# Side-chain variants of a nanobody designed against dihydroneopterin aldolase

The target was dihydroneopterin aldolase from Alphaproteobacteria, possibly a single domain of it, with the sequence: MKIIKFQKKKSYNYKRKVFVRNLVLKISVGIHAFEKKKKQRVRFNIDIVLDPDVFPENNNLNSIVNYEAVIKNIRNITKKKHFPLLETLAEEIFLKLFREIKIKKIKLSIEKLDIIKNTSSVGIEIEKSKSNEYSKR

The starting nanobody (VHH) had the sequence: EVQLVESGGGLVQPGRSLTLSCAASGSISSINAMGWYRQAPGKQRELVAAISSGSDPYADSVKGRFTISRDNAKNSIYLQMNSLRPEDTALYYCARVNHDIGAADYWGQGTQVTVSS

Computed backbone of the complex, before any changes:
């Protein structure tokens, strides 16, 4: 809210986040030849920050982000093909999820659980947000 | 310490060819995958091609036109780009790709390719 020389407006301005924690799927991923032959355990963590101007409409679930739909999309994407790189898998997930026009920001973590001996995991974490008028400056 | 230096970019007409080179200094061993990425104005950086001991993936948009290759003696990788199109216009980055994670962990500064009549 810009400062106006009149009266201060009060609004409820809070951050809402939808998240999925520790979704583990067995998927086809990796650039090694042995990874093309066998699925491996991959862990997903996703934080979706909603646009603060979005309010749920009464009796209309289509106006809010549904974590069940997020999980379904990830399952569907990982079933489509082998992804040699985790980055390419991540990009496909971002493209699908950003179709929700009221999403402000997504943080996505993708981890291979079994690839490196003596580690709990290795992977990537990528955060993307929509551009806005301020990024033009 | 690793340094990646791209070269070979430039302005070319549609339908022509260009070869990008990436010279690596430091520890770029044969155990790492290497790749070419590109970023067009207003677009996200995307994988163009990677080269490894296991597989050499290509973006669908460049299959059959681009070829990645490697010269271990010169510690270099190359991208042969044939039948160039205006949509190939981008800043092209050489990258070291972590073989296990399948993600770039180091990039060069990039070389510009502009395809325009």
């Amino acid at each position: 809210m810009k400062i106006i020389k009149f009266q201060k407006k009060k609004s409820y301005n809070y951050k809402r986040k939808v998240f999925v924690r520790n979704l583990v799927l067995k998927i086809s991923v990796g650039i090694h030849a042995f990874e093309k032959k066998k699925k491996q355990r991959v862990r997903f963590n996703i934080d979706i920050v909603l646009d603060p101007d979005v309010f749920p409409e009464n009796n209309n679930l289509n106006s809010i982000v549904n974590y069940e739909a997020v999980i379904k999309n990830i399952r569907n994407i990982t079933k489509k093909k082998h992804f040699p790189l985790l980055e390419t898998l991540a990009e496909e997930i971002f493209l699908k999820l950003f179709r929700e026009i009221k999403i402000k920001k997504i943080k996505l973590s993708i981890e291979k659980l079994d690839i490196i001996k003596n580690t709990s995991s290795v992977g990537i974490e990528i955060e993307k947000s929509k551009s806005n008028e301020y990024s033009k400056r | 310490e690793v340094q990646l230096v791209e070269s070979g970019g430039g302005l070319v007409q549609p339908g022509r060819s260009l070869t990008l080179s990436c010279a690596a200094s430091g520890s770029i061993s044969s155990i790492n995958a290497m790749g070419w990425y590109r970023q067009a104005p207003g677009k996200q950086r995307e994988l163009v091609a990677a080269i490894s001991s296991g597989s050499d993936p290509y973006a669908d948009s460049v299959k059959g036109r681009f070829t990645i290759s490697r010269d271990n003696a010169k510690n270099s990788i190359y991208l042969q780009m044939n039948s160039l199109r205006p949509e190939d216009t981008a800043l092209y980055y050489c990258a070291r790709v972590n073989h296990d994670i399948g993600a770039a962990d180091y990039w060069g500064q990039g070389t510009q390719v502009t395809v325009s009549s």

Residues were numbered sequentially along each chain, without an antibody numbering scheme. All structures, and all judgments of whether an edit strengthened, weakened or maintained binding, came from computation rather than measurement.

The site included the target's loop residues Ile31, His32, Pro84 and Leu85 and the helical residues Leu86 and Glu87. The nanobody's CDR2 lay against Ile31 and Pro84, while CDR3 ran from Ile31 and His32, past Lys112, Ile115, Ile116, Val122 and Gly123, to Leu86 and Glu87. Framework residues Tyr37, Gln44 and Leu47 met the target's Glu87, Lys128 and Leu85, respectively.

(1) His99→Tyr, in CDR3, left predicted affinity essentially unchanged and was not kept. Both rings rested against the target's Ile31 and His32, which may explain why they were interchangeable. The variant lacked the backbone hydrogen bond from position 99 to His32, as well as the bond from binder Ser55 to the Ile31 backbone, at no evident net cost.

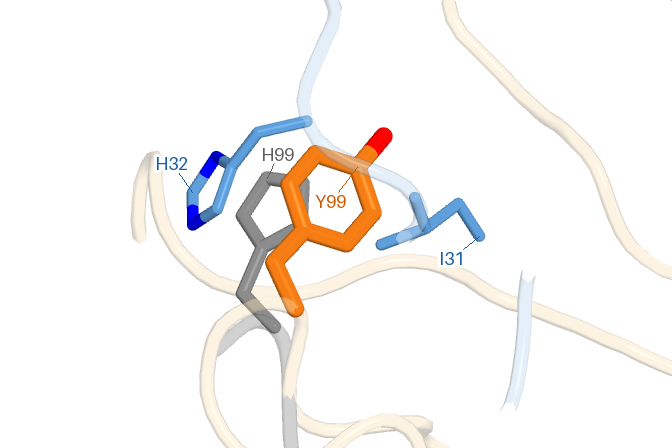
His99→Tyr is shown with the old side chain in gray, the new one in orange and target residues Ile31 and His32 in blue. These views use one predicted model apiece and draw its polar contacts as dashes; some don't hold up in repeat predictions, and the text doesn't count them.

(2) Asp100→Val, also in CDR3, ranked worse than the starting design. The aspartate had hydrogen-bonded to the target's His32 and lain against Ile115 and Ile116, while its backbone bonded to Lys112. The variant could not be placed reliably, so its contacts were unknown, but a valine side chain cannot form the bond to His32, which probably contributed.

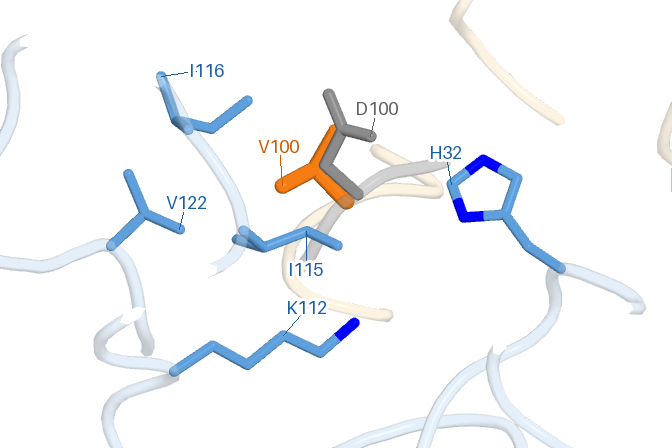
Asp100→Val is shown with target residues His32, Lys112, Ile115, Ile116 and Val122.

(3) Val97→Tyr was predicted to destabilize the complex severely. This CDR3 valine had only grazed the target's Leu85, and no dependable binding geometry emerged with tyrosine. A long aromatic side chain may have exceeded the space available near the base of the loop.

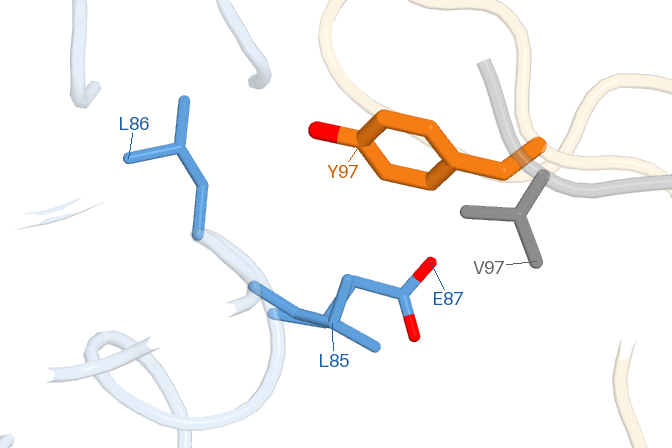
Val97→Tyr is superimposed on the earlier design's pose, beside target residues Leu85, Leu86 and Glu87.

(4) With Asp100→Phe, predicted affinity was far lower, and the model gave no trustworthy arrangement of the two proteins. Like valine, phenylalanine could not replace the aspartate's hydrogen bond to the target's His32, and its bulk may have added a further penalty. The nearby Ile115 and Ile116 of the target apparently did not make this a good place for either hydrophobic residue.

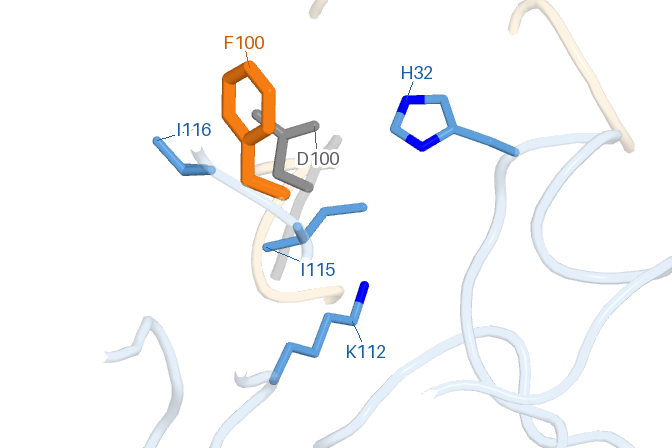
Asp100→Phe appears among target residues His32, Lys112, Ile115 and Ile116.

(5) Val97→Asn ranked far worse than the starting design. What became of valine's marginal contact with the target's Leu85 was unclear, since the variant's placement was uncertain. Asparagine is close to valine in size but polar, so this round and the tyrosine round together suggested a need for a compact, nonpolar side chain.

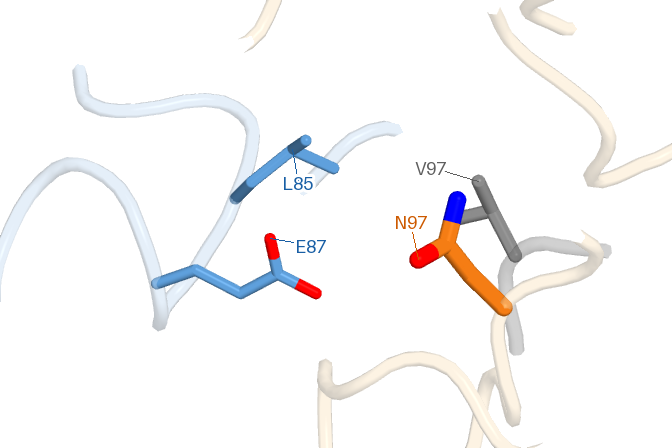
Val97→Asn is overlaid on the earlier design's pose, with target residues Leu85 and Glu87.

(6) Gly102→Asp, in CDR3, lowered predicted affinity. Glycine had formed a hydrogen bond from its backbone to that of the target's Leu86, whereas the variant had no well-defined binding mode. Such a close approach of two main chains may leave little room for a side chain, particularly a charged one.

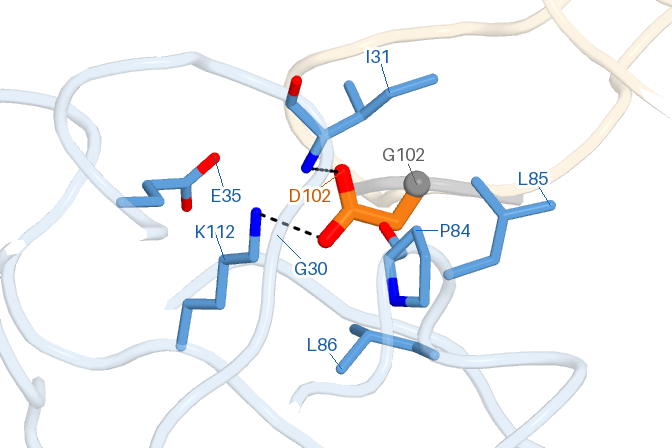
Gly102→Asp is drawn with target residues including Ile31, Glu35, Leu85, Leu86 and Lys112.

(7) Ala50→Lys, in CDR2, was predicted to destabilize the complex greatly. The alanine had just reached the target's Ile31, and no reliable contacts could be assigned to lysine. A long, charged side chain was probably hard to accommodate beside this hydrophobic residue.

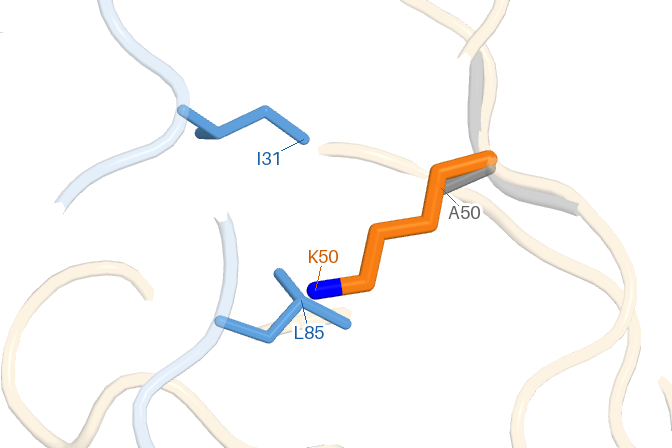
Ala50→Lys is laid onto the earlier design's pose, next to target residues Ile31 and Leu85.

(8) Ala104→Ser ranked far worse, leaving the starting sequence as the best design so far. This CDR3 alanine had bonded to the target's Glu87 through its backbone, which serine could in principle also do. The variant was not positioned with confidence, and the known contacts did not explain so large an effect from one hydroxyl group.

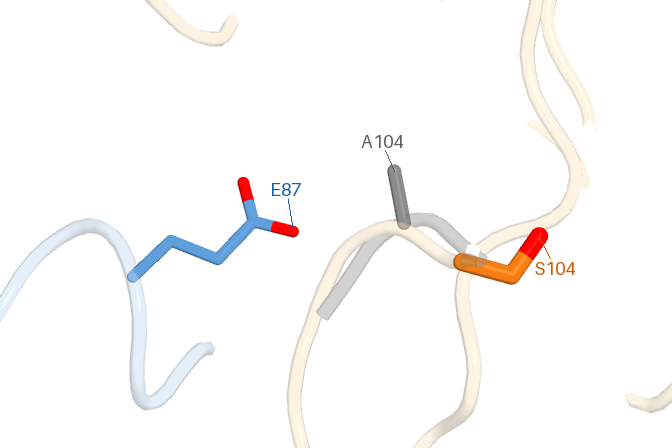
Ala104→Ser is superimposed on the earlier design's pose, with target residue Glu87.

(9) His99→Pro raised predicted affinity and was carried forward. Proline stayed against the target's His32 but gave up histidine's contact with Ile31 and its backbone hydrogen bond to His32, so the contacts alone did not account for the gain. One possibility is that proline, which restricts backbone rotation as histidine and tyrosine do not, held CDR3 in a shape suited to the site.

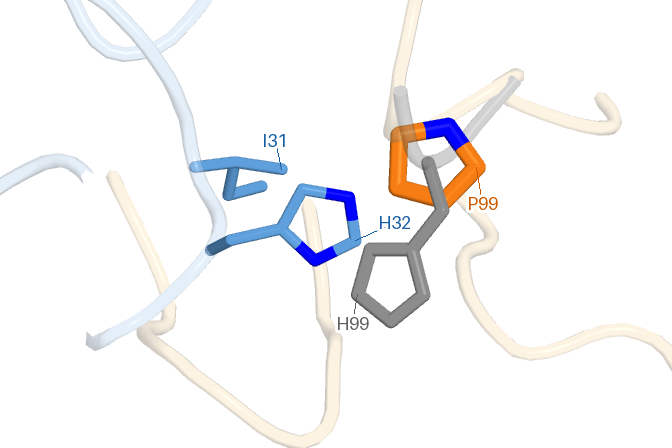
His99→Pro is shown beside target residues Ile31 and His32.

(10) Val97→Ile, made on the Pro99 design, was predicted to stabilize the complex and was retained. Where valine had scarcely reached the target's Leu85, isoleucine packed against it. The additional methylene group plausibly filled a small gap while avoiding both the bulk of tyrosine and the polarity of asparagine.

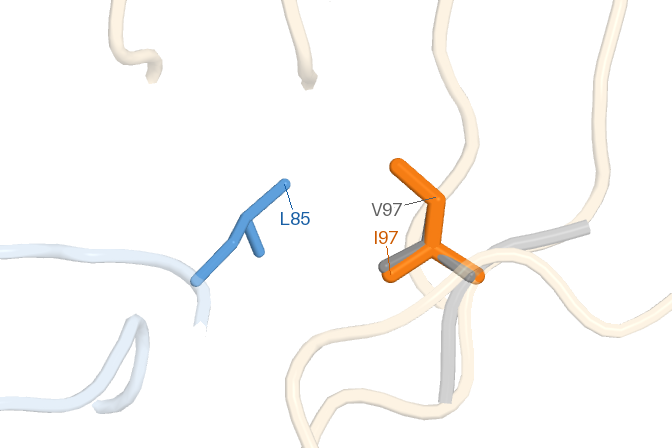
Val97→Ile is shown with target residue Leu85.

(11) Ser52→Phe, in CDR2, ranked level with the best design so far, His99→Pro + Val97→Ile, and was set aside. Phenylalanine preserved serine's contact with the target's Ile31 and extended to His32. Covering more of this loop therefore brought no predicted advantage.

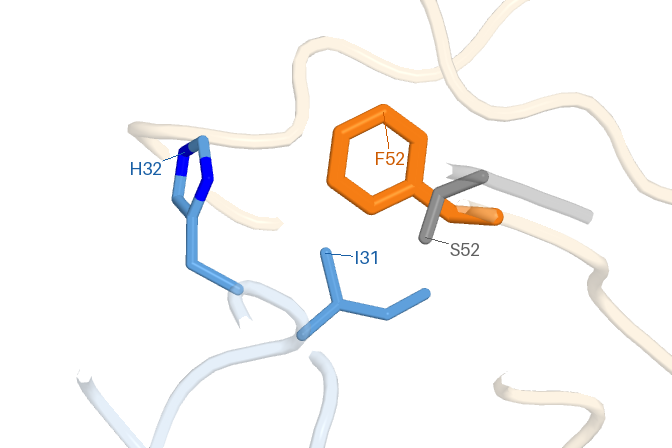
Ser52→Phe appears alongside target residues Ile31 and His32.

(12) Ser55→Gly, also in CDR2, made no appreciable difference to predicted affinity and was not adopted. Serine's hydrogen bond to the backbone of the target's Ile31 disappeared, and glycine only brushed Lys36. The binder's neighboring Gly54, however, gained a backbone hydrogen bond to that lysine, which may have offset the loss.

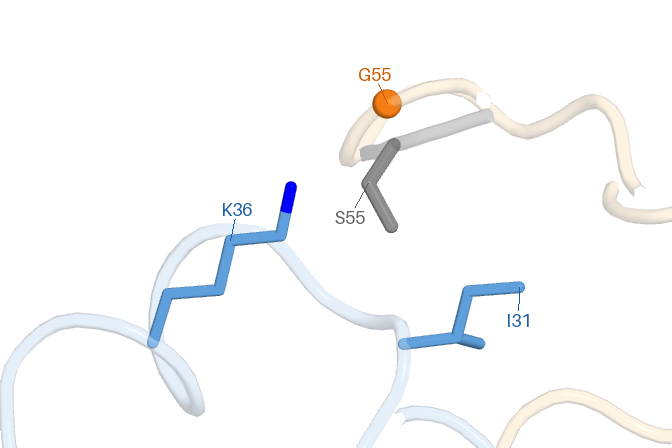
Ser55→Gly is drawn with target residues Ile31 and Lys36.

(13) Pro57→Trp ranked better and joined Ile97 and Pro99 in the best design so far. The CDR2 proline had touched the target's Ile31 and Pro84, and tryptophan kept only the latter contact. Elsewhere, binder Ala50 settled against Ile31, while binder Ser55 gained packing with the target's Ala33 and a hydrogen bond to its Lys36. The benefit may thus have come partly from a reseating of CDR2 as a whole.

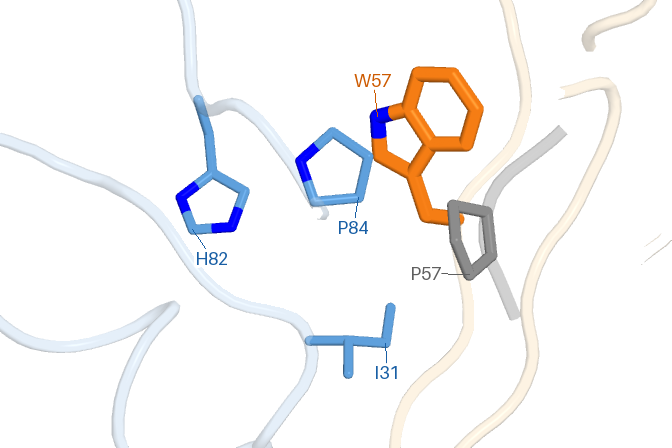
Pro57→Trp is shown with target residues Ile31, His82 and Pro84.

(14) Asp56→Thr was predicted neither to stabilize nor to destabilize the complex, and the aspartate stayed. Both versions of this CDR2 residue hydrogen-bonded to the target's Lys36 through the backbone. That probably explained why removing a negative charge near a lysine mattered so little.

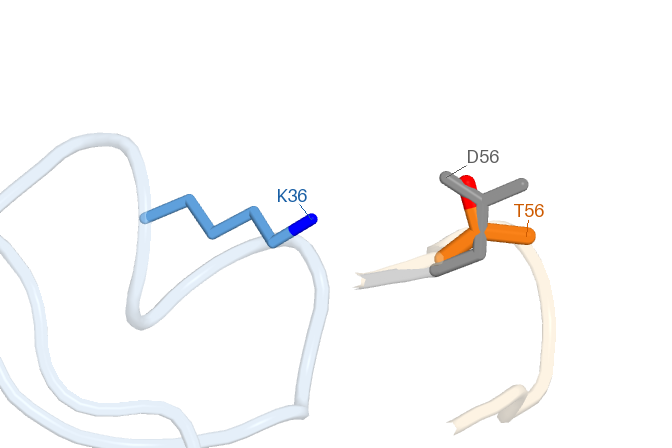
Asp56→Thr appears beside target residue Lys36.

(15) With Ser55→Phe, predicted affinity was about the same, and the edit was not kept. Serine had hydrogen-bonded to the target's Ile31 backbone and Lys36 and touched Ala33, whereas phenylalanine lay against Ile31 and Lys36. The binder also lost the contact of its Ala50 with Ile31 and the backbone bond of its Asp56 to Lys36. New nonpolar packing apparently balanced these losses.

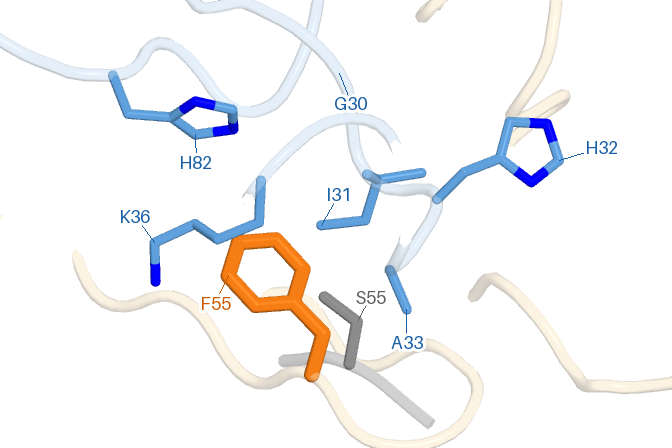
Ser55→Phe is drawn with target residues Gly30, Ile31, His32, Ala33, Lys36 and His82.

The best design overall, Pro57→Trp + Val97→Ile + His99→Pro, ranked far better than the start and had a confidently predicted interface. Its sequence was: EVQLVESGGGLVQPGRSLTLSCAASGSISSINAMGWYRQAPGKQRELVAAISSGSDWYADSVKGRFTISRDNAKNSIYLQMNSLRPEDTALYYCARINPDIGAADYWGQGTQVTVSS

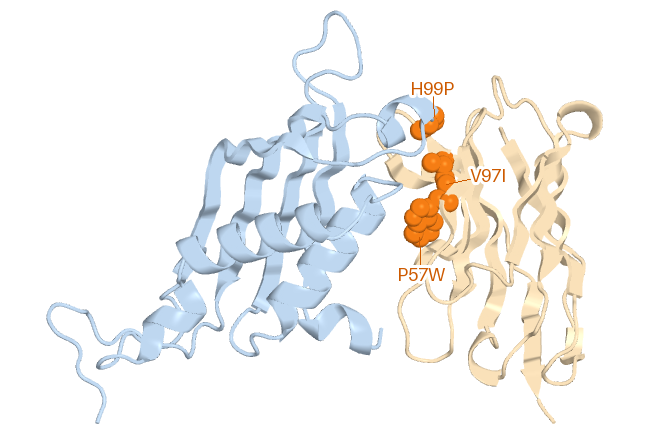
The whole final complex is shown with the target in pale blue, the binder in pale orange and the side chains of Trp57, Ile97 and Pro99 as orange spheres.

Taken together, the predictions favored a binder whose CDR3 fitted closely and bonded extensively through its backbone. In that loop they preferred a medium-sized aliphatic residue, Ile97, against the target's Leu85; a rigid Pro99 against His32; and a polar Asp100 bonding to His32 and, by its backbone, to Lys112. The small binder residues Gly102 and Ala104 were favored where the main chain met the target's Leu86 and Glu87. Framework residues Tyr37, Gln44 and Leu47 also carried contacts, although no alternatives were tested.

In CDR2, the predictions favored a small Ala50 beside the target's Ile31 and a large aromatic Trp57 on its Pro84, while binder positions 52, 55 and 56 tolerated the substitutions tried without benefiting from them. The changes to avoid, judged by predicted affinity, were lysine at binder position 50, a bulky or polar residue at 97, a hydrophobic replacement at 100, aspartate at 102 and even serine at 104.